# A nanobody against PTS sugar transporter subunit IIA

The target, bacterial PTS sugar transporter subunit IIA: MRIHDYLPLTLVNANLTGTQPTSVLTELSQMIADSNEELDATRVLTVLEERERLGSTGIGNGIAIPHSKLPGLRSVILAVGRSAAGIDFDSMDGEPTHIFFVIVAPEDSVGVHLSLLARISALAEDEDVCKAMIRSKSDEDLRNTIIEADERNGD

The starting nanobody, numbered sequentially along its chain: QVQLVESGGGLVQAGGSLRLSCAASGFTSSNAIEAWYRQAPGKEREWVAAIMTFLGVTRYADSVKGRFTISRDNAKNTVYLQMNSLKPEDTAVYYCNVRTYDERGESVDYWGQGTQVTVSA

The two are predicted to dock like this:
């Protein structure tokens, strides 16, 4: 699998405006709900916040991977947001988080969910890739940076 | 109650290696962040490395990248710091840290007693 199979341009926002974890997750939850008529933004936000309270998904190098299962969902949804200013997201390296990879998955899905988490974690190991994502100029630029880096990692 | 016990410190010549261990008890660590910090005489405690148990993601301070490796044995609930190519600048007391989260989502930090590492020229 590749990240590009799950990341349409409509689920990329390089210009998040929120200044706190809740406001950033609200923006991303709304974007997910806008792309899926059956989804409610409040439900998406609720499950993401419940998961985040168990422990931060800020994995360092400016990256977080908020994720949760969402009852009733039929396929995995991946969305990406960028905060130029960065957010205090209680990251494992103590640095601000700029890039948010949000994953919501069906209750009975484990294969695709785990594979996406693994590929995103691999992107986050490359500091030059992380810097490029943080410095992206547009939704298209951010998406292309992610896709190209993921393709370089291979299968 | 959470308890952290560090071991593996000692005296080593520059270029040598040491392996630190931190045995943890009193918590289940699936969402914990486990880390090593160090404090040299007259300096502030500084972060060295961390591992996120959930994903196995590791991070390192720039000063130790490529020389130190953090790892975990889930069965023993023990975190390791493999320190290679040691320099006199690595001389410090090394502390194990575990960050957990309470029911409101606020972080809670636990600290070990520390183990001395001394690297001679």
């Amino acid at each position: 699998m590749r990240i590009h199979d799950y990341l349409p341009l409509t689920l990329v926002n390089a210009n998040l405006t929120g200044t706190q974890p809740t406001s950033v997750l609200t923006e991303l939850s709304q974007m997910i709900a806008d792309s899926n008529e059956e989804l409610d933004a409040t439900r998406v936000l609720t499950v993401l916040e419940e998961r985040e309270r168990l422990g931060s998904t800020g994995i360092g190098n400016g990256i977080a991977i908020p994720h949760s299962k969402l009852p009733g969902l039929r396929s995995v949804i991946l969305a990406v947001g960028r905060s130029a200013a960065g957010i205090d997201f209680d990251s494992m390296d103590g640095e601000p988080t700029h890039i948010f990879f949000v994953i919501v998955a069906p209750e009975d899905s484990v294969g695709v969910h785990l594979s996406l988490l693994a590929r995103i974690s691999a992107l986050a190991e490359d500091e030059d890739v992380c810097k490029a994502m943080i410095r992206s100029k547009s939704d298209e630029d951010l998406r292309n940076t992610i896709i190209e880096a993921d393709e370089r990692n291979g299968d | 109650q959470v308890q952290l016990v560090e071991s593996g410190g000692g005296l080593v010549q520059a270029g040598g290696s040491l392996r630190l261990s931190c045995a943890a008890s009193g918590f289940t660590s699936s969402n914990a962040i486990e880390a090593w910090y160090r404090q040299a005489p007259g300096k502030e405690r500084e972060w060295v490395a961390a591992i996120m148990t959930f994903l196995g993601v590791t991070r390192y301070a720039d000063s130790v990248k490529g020389r130190f490796t953090i790892s975990r044995d889930n069965a023993k609930n023990t975190v390791y710091l493999q320190m290679n190519s040691l320099k006199p600048e690595d001389t410090a007391v090394y502390y194990c840290n575990v960050r957990t989260y309470d029911e409101r989502g606020e972080s809670v930090d636990y600290w070990g007693q520390g183990t001395q590492v001394t690297v001679s020229a």

Every structure and effect on binding described here was computed, not measured.

## CDR2 and CDR3

The first variant combined R59Y and R99Y. Binder R59, in CDR2, had formed a salt bridge with target E125, hydrogen-bonded to the target backbone at I59 and A124, and rested against target N61 and M92. Binder R99, in CDR3, had paired with target D90. As I read the prediction, this was a large loss for binding. No reliable pose emerged, plausibly because neutral tyrosines could replace neither salt bridge.

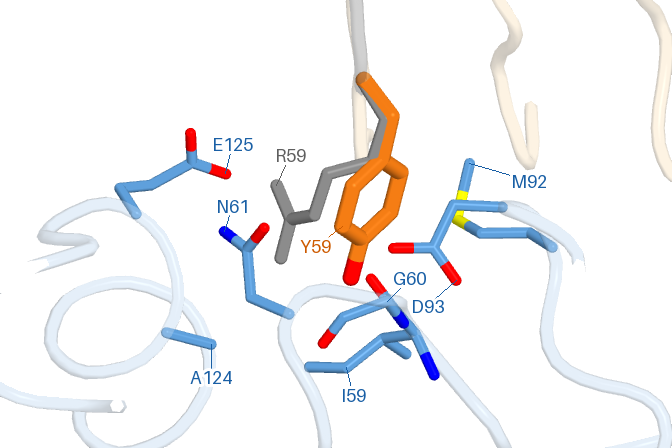
R59Y overlaid on the earlier pose near target I59, M92 and E125, with the old side chain gray, the new one orange and target residues blue. Only one of the repeated predictions is pictured each time, with dashes for its possible hydrogen bonds; the discussion ignores those that don't recur across predictions.

A50L and F54W enlarged two CDR2 residues: A50 had grazed target M92, and F54 had leaned on target H67. For this variant, predicted binding strength shrank sharply. The binder could not be placed with confidence. Either larger side chain might have crowded the interface.

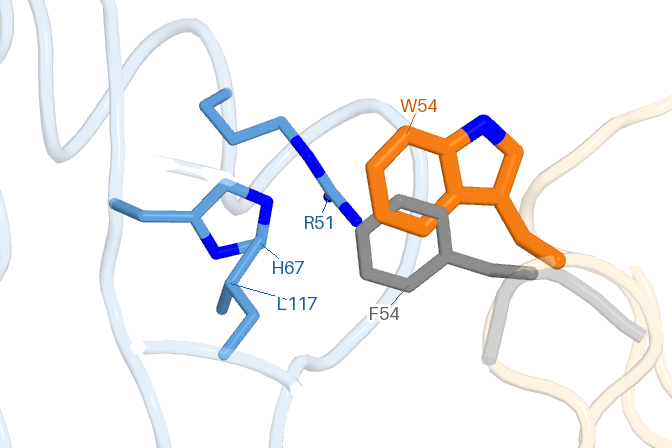
F54W overlaid on the earlier pose near target R51, H67 and L117.

## CDR1 and the surface around target M92

S29N changed a CDR1 serine that had no lasting target contact. The result was predicted to bind more tightly than the starting design and became the current lead. N29 hydrogen-bonded to the backbone of target L54, probably because asparagine reaches farther than serine. Binder N31, A50 and Y101 also gained packing against target R51, M92 and R53, respectively, while R59 lost its packing against target N61.

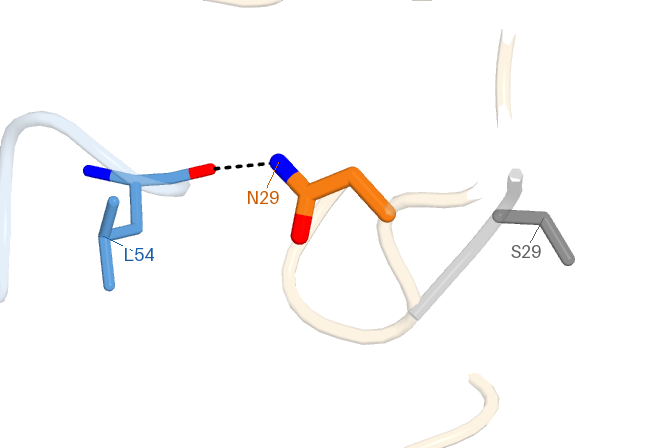
S29N beside target L54.

A50T altered only the alanine that now sat against target M92. In the model, this variant looked like a much worse binder than the current lead. It had no dependable pose, suggesting that a branched, polar side chain fitted poorly beside the methionine.

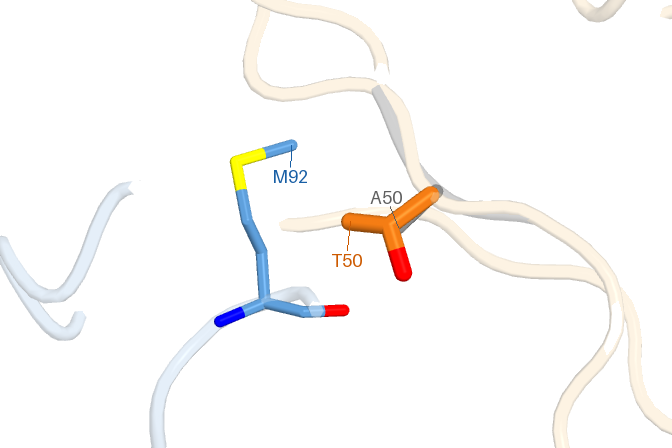
A50T overlaid on the earlier pose beside target M92.

I33D and R59A replaced two residues that touched target M92, with R59 also holding target E125 and the I59 backbone. When both were introduced, predicted binding weakened greatly. No convincing pose remained. A charge beside the hydrophobic methionine, the loss of arginine's polar bonds, or both could have been responsible.

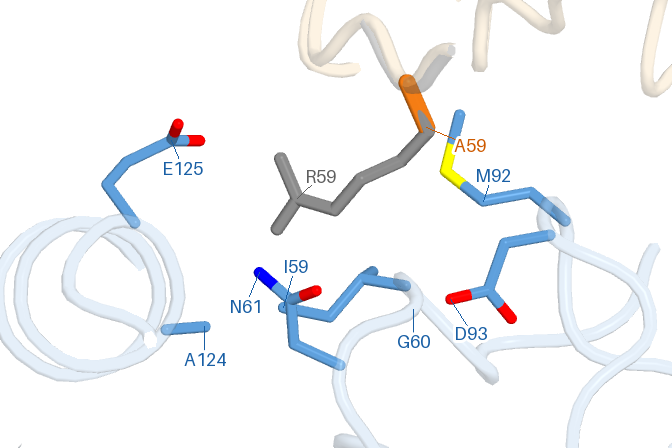
R59A overlaid on the earlier pose near target I59, M92 and E125.

## Contacts with target D90, E125 and L54

Y101R replaced a CDR3 tyrosine that lay against target R53, G55 and D90 and hydrogen-bonded to that aspartate. I read this as a predicted gain for binding, and the edit joined S29N in the current lead. R101 packed against target R53 and L54 and formed a salt bridge with D90, while binder S107 gained a hydrogen bond to D90. A positive partner probably suited the carboxylate better than a neutral hydroxyl.

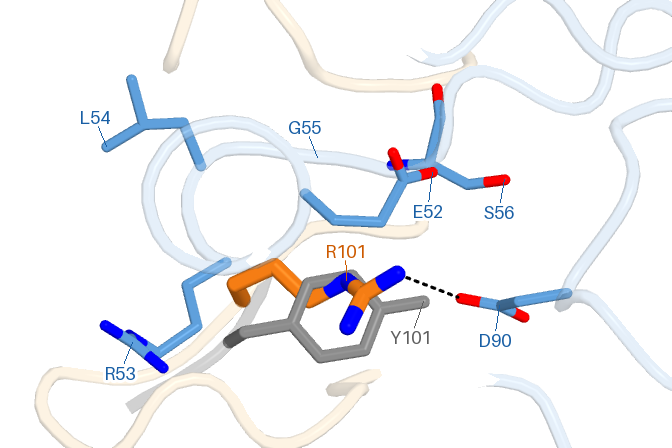
Y101R among target R53, L54, G55 and D90.

I33M and R59N again changed the isoleucine on target M92 and the arginine spanning target I59, M92 and E125. Computed binding strength fell steeply. M33 still touched target M92, and N59 hydrogen-bonded to target N61 and the I59 backbone, but position 59 lost its salt bridge and methionine contact. That loss may have outweighed new contacts from binder L55, V57 and R101, though I33M could have shared the blame.

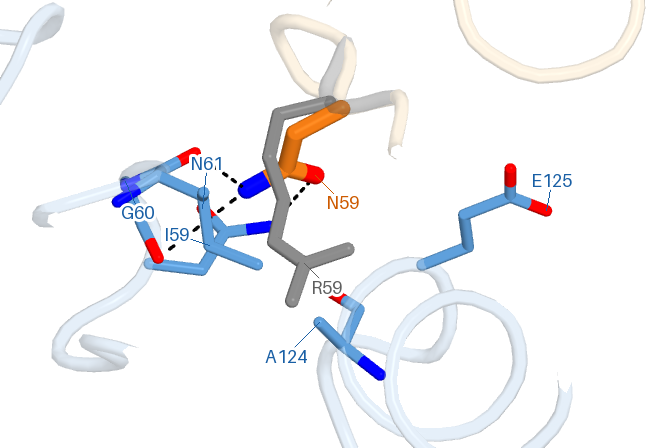
R59N near target I59, N61 and E125, with the old binder overlaid on the new pose.

Next came N31H and V108L. N31 had hydrogen-bonded to target R51 and touched target L54, while V108, in CDR3, had no steady partner. The variant was predicted to bind about as tightly as the current lead and was not kept. H31 packed against both target residues, perhaps offsetting the lost hydrogen bond, and binder R101 stopped packing against L54.

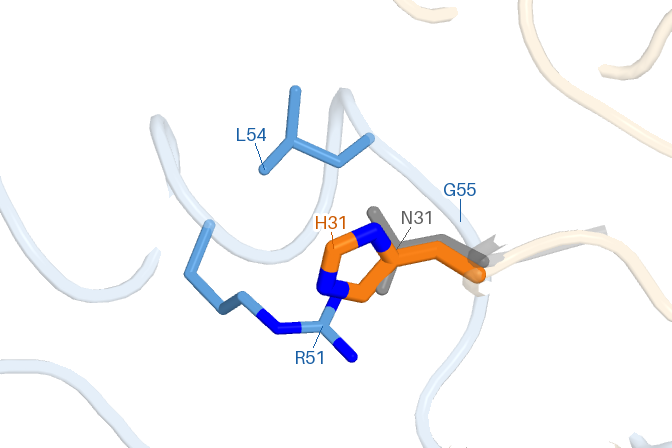
N31H beside target R51, L54 and G55.

R59F changed only the arginine that engaged target I59, M92 and E125. This variant looked like a far poorer binder in the prediction. It yielded no trustworthy pose. Phenylalanine offers bulk but neither charge nor side-chain hydrogen bonds, so hydrophobic surface alone seemed insufficient here.

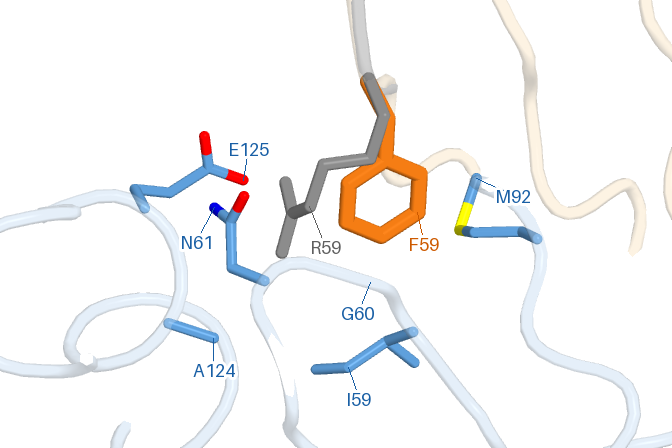
R59F overlaid on the earlier pose near target I59, M92 and E125.

L55G was paired with R99K. Binder L55 had brushed target I59, I65, L117 and S121, while R99 had packed and paired with target D90 and hydrogen-bonded to the S91 backbone. With these edits, modelled binding weakened severely. K99 kept only the salt bridge, and G55 had no steady contact. Binder W47 lost its packing against target D93, as did M52 and V57 against target M92, although R101 gained a hydrogen bond to the target E52 backbone. Lysine's more limited hydrogen bonding or a glycine-loosened CDR2 could have explained the drop.

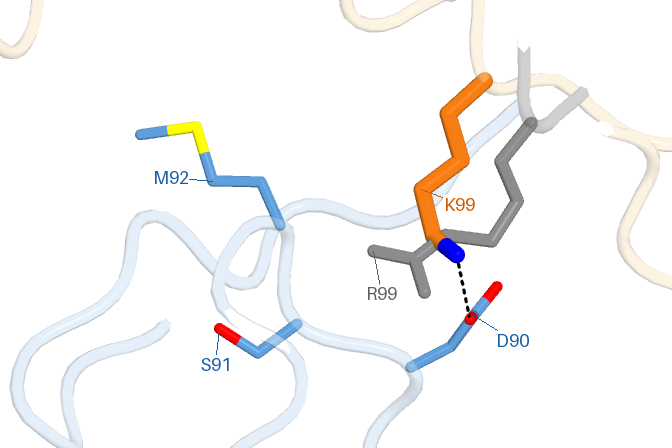
R99K beside target D90, S91 and M92.

## Around target H67, D90 and R51

F54L and T58Q replaced the ring against target H67 and a threonine that skimmed target M92 and E125. To my eye, the prediction showed a loss for binding. L54 only grazed target R51 and H67, Q58 stayed marginal, and binder V57 gained contact with target I59. Leucine probably covered the histidine less well than a flat ring, though neither edit was tested alone.

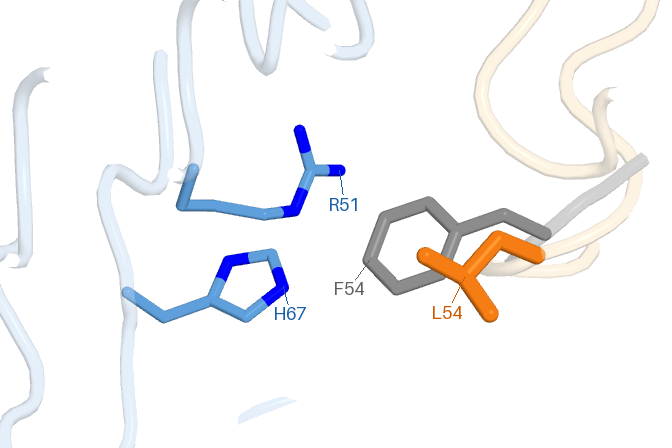
F54L beside target R51 and H67.

S107G removed the CDR3 hydroxyl from a serine that hydrogen-bonded to target D90. For this variant, expected binding strength shrank. G107 made no stable contact, so the missing bond was the likely cause, perhaps along with greater loop flexibility.

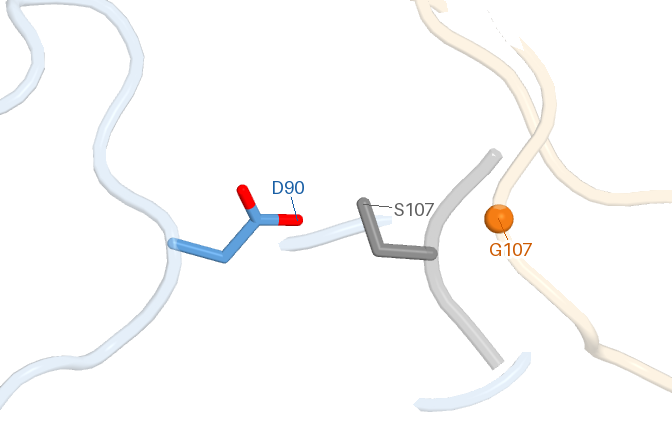
S107G beside target D90.

N31Y and S107R changed the asparagine at target R51 and L54 and that same serine at target D90. The resulting nanobody was predicted to bind more tightly, and both edits entered the current lead. Y31 lay against target R51 and L54, and R107 formed a salt bridge with D90, although binder R99 no longer packed against that aspartate. The broader ring, the added charge, or both may have helped.

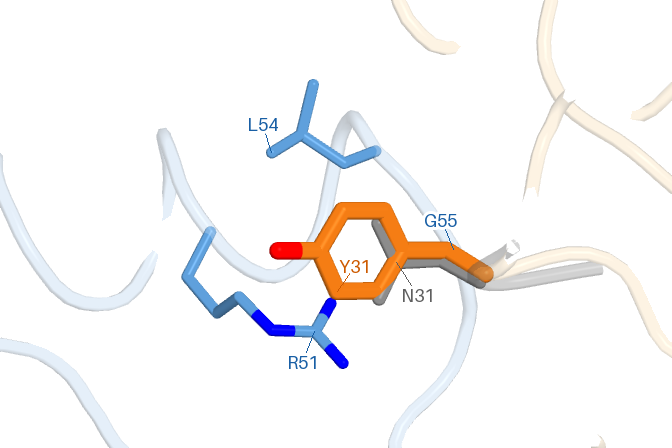
N31Y beside target R51, L54 and G55.

Y31H and R104E replaced the new tyrosine on target R51 and L54 and a CDR3 arginine that scarcely reached target R53. In the model, this looked like neither a better nor a worse binder, and the current lead stood. H31 kept both contacts and E104 remained peripheral, suggesting that either ring served at 31 and that charge mattered little at 104.

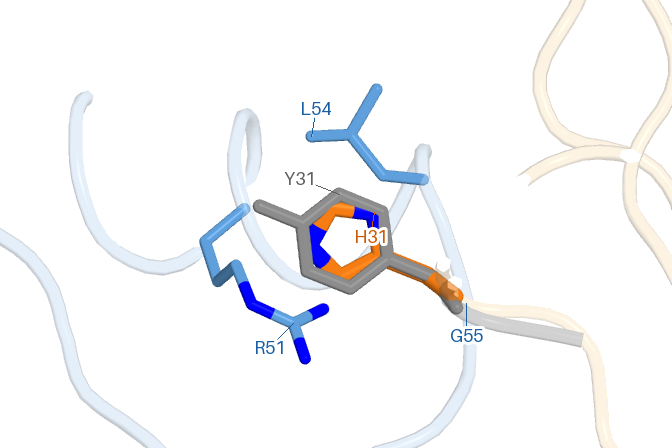
Y31H beside target R51, L54 and G55.

## Back to target M92 and its surroundings

Y31I and A50E exchanged the ring on target R51 and L54 and the alanine now lightly touching target M92. Once these were introduced, predicted binding weakened drastically. No reliable pose was found. Glutamate may have been too large or too charged for position 50, consistent with the earlier edits there, but Y31I could also have contributed.

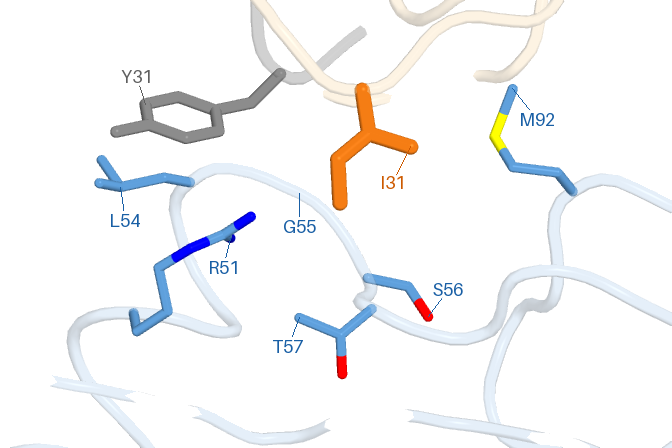
Y31I near target R51, L54 and M92.

R59Y was then tried alone, removing the arginine that still met target I59, M92 and E125. The way I saw it, this was a major predicted loss for binding. The pose was again uncertain. Even with a hydroxyl, an aromatic ring apparently could not substitute for arginine's charge and flexible reach.

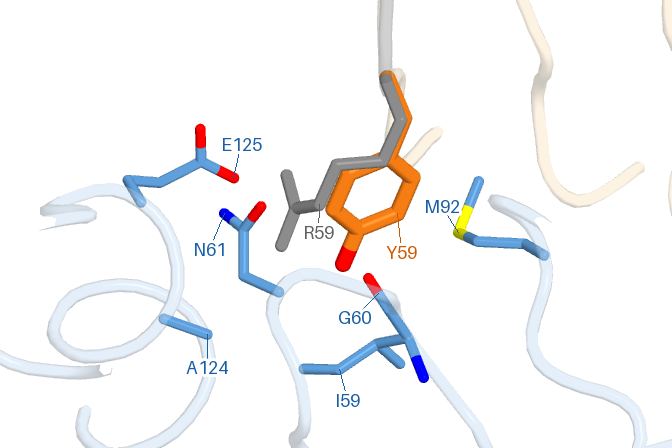
R59Y overlaid on the earlier pose near target I59, M92 and E125.

T58R lengthened the neighbouring threonine, which had only glancing contact with target M92 and E125. Predicted binding strength persisted at about the same level, and the edit was not kept. R58 engaged those residues no more closely, which probably explained the indifference, although binder V57 gained contact with target I59.

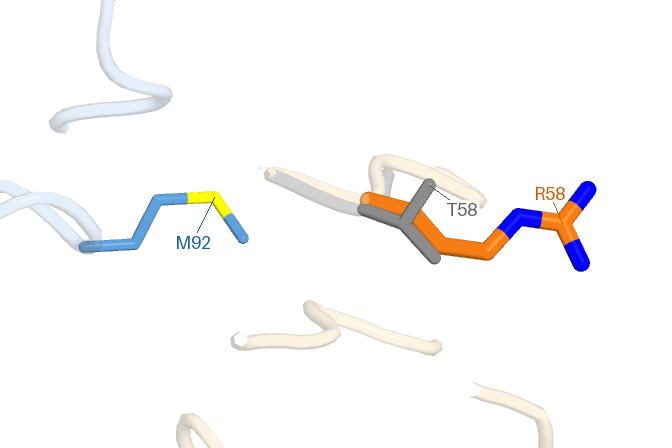
T58R beside target M92.

## The interface this target wants

The best design carried S29N, N31Y, Y101R and S107R, and was predicted to bind far better than the start, with a confidently modelled interface.

Its sequence: QVQLVESGGGLVQAGGSLRLSCAASGFTNSYAIEAWYRQAPGKEREWVAAIMTFLGVTRYADSVKGRFTISRDNAKNTVYLQMNSLKPEDTAVYYCNVRTRDERGERVDYWGQGTQVTVSA

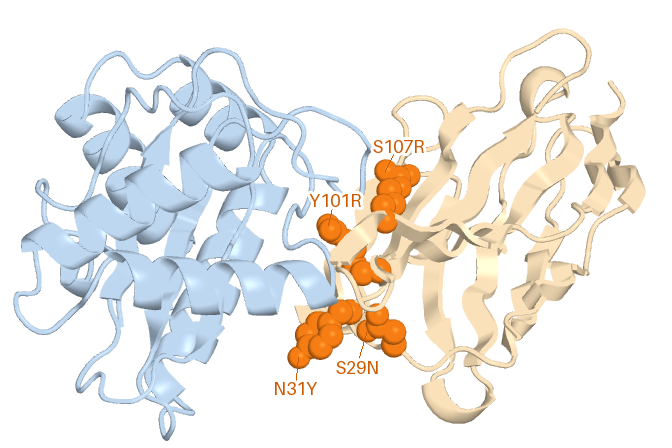
The final complex, with the target pale blue, the binder pale orange and side chains that differ from the start as orange spheres.

The predictions favored arginines that could reach the target's acidic residues. Binder R59 combined a salt bridge to target E125, a hydrogen bond to the I59 backbone and packing against M92. Binder R99, R101 and R107 all paired with target D90.

They also favored hydrophobic cover for target M92 from binder I33, M52 and V57, with a small alanine at 50. Aromatic rings suited binder position 54, against target R51 and H67, and position 31, against target R51 and L54, while N29 supplied an amide for the L54 backbone. In the framework, W47 met target D93 and K65 paired with target E127, which also lay near the like-charged binder D62; none of these was varied.

The predictions argued against replacing R59, enlarging A50 or putting glycine at 107. Paired edits also cast doubt on changing I33, F54, L55 or R99. Altering charge at the marginal positions 58 and 104 brought no predicted benefit.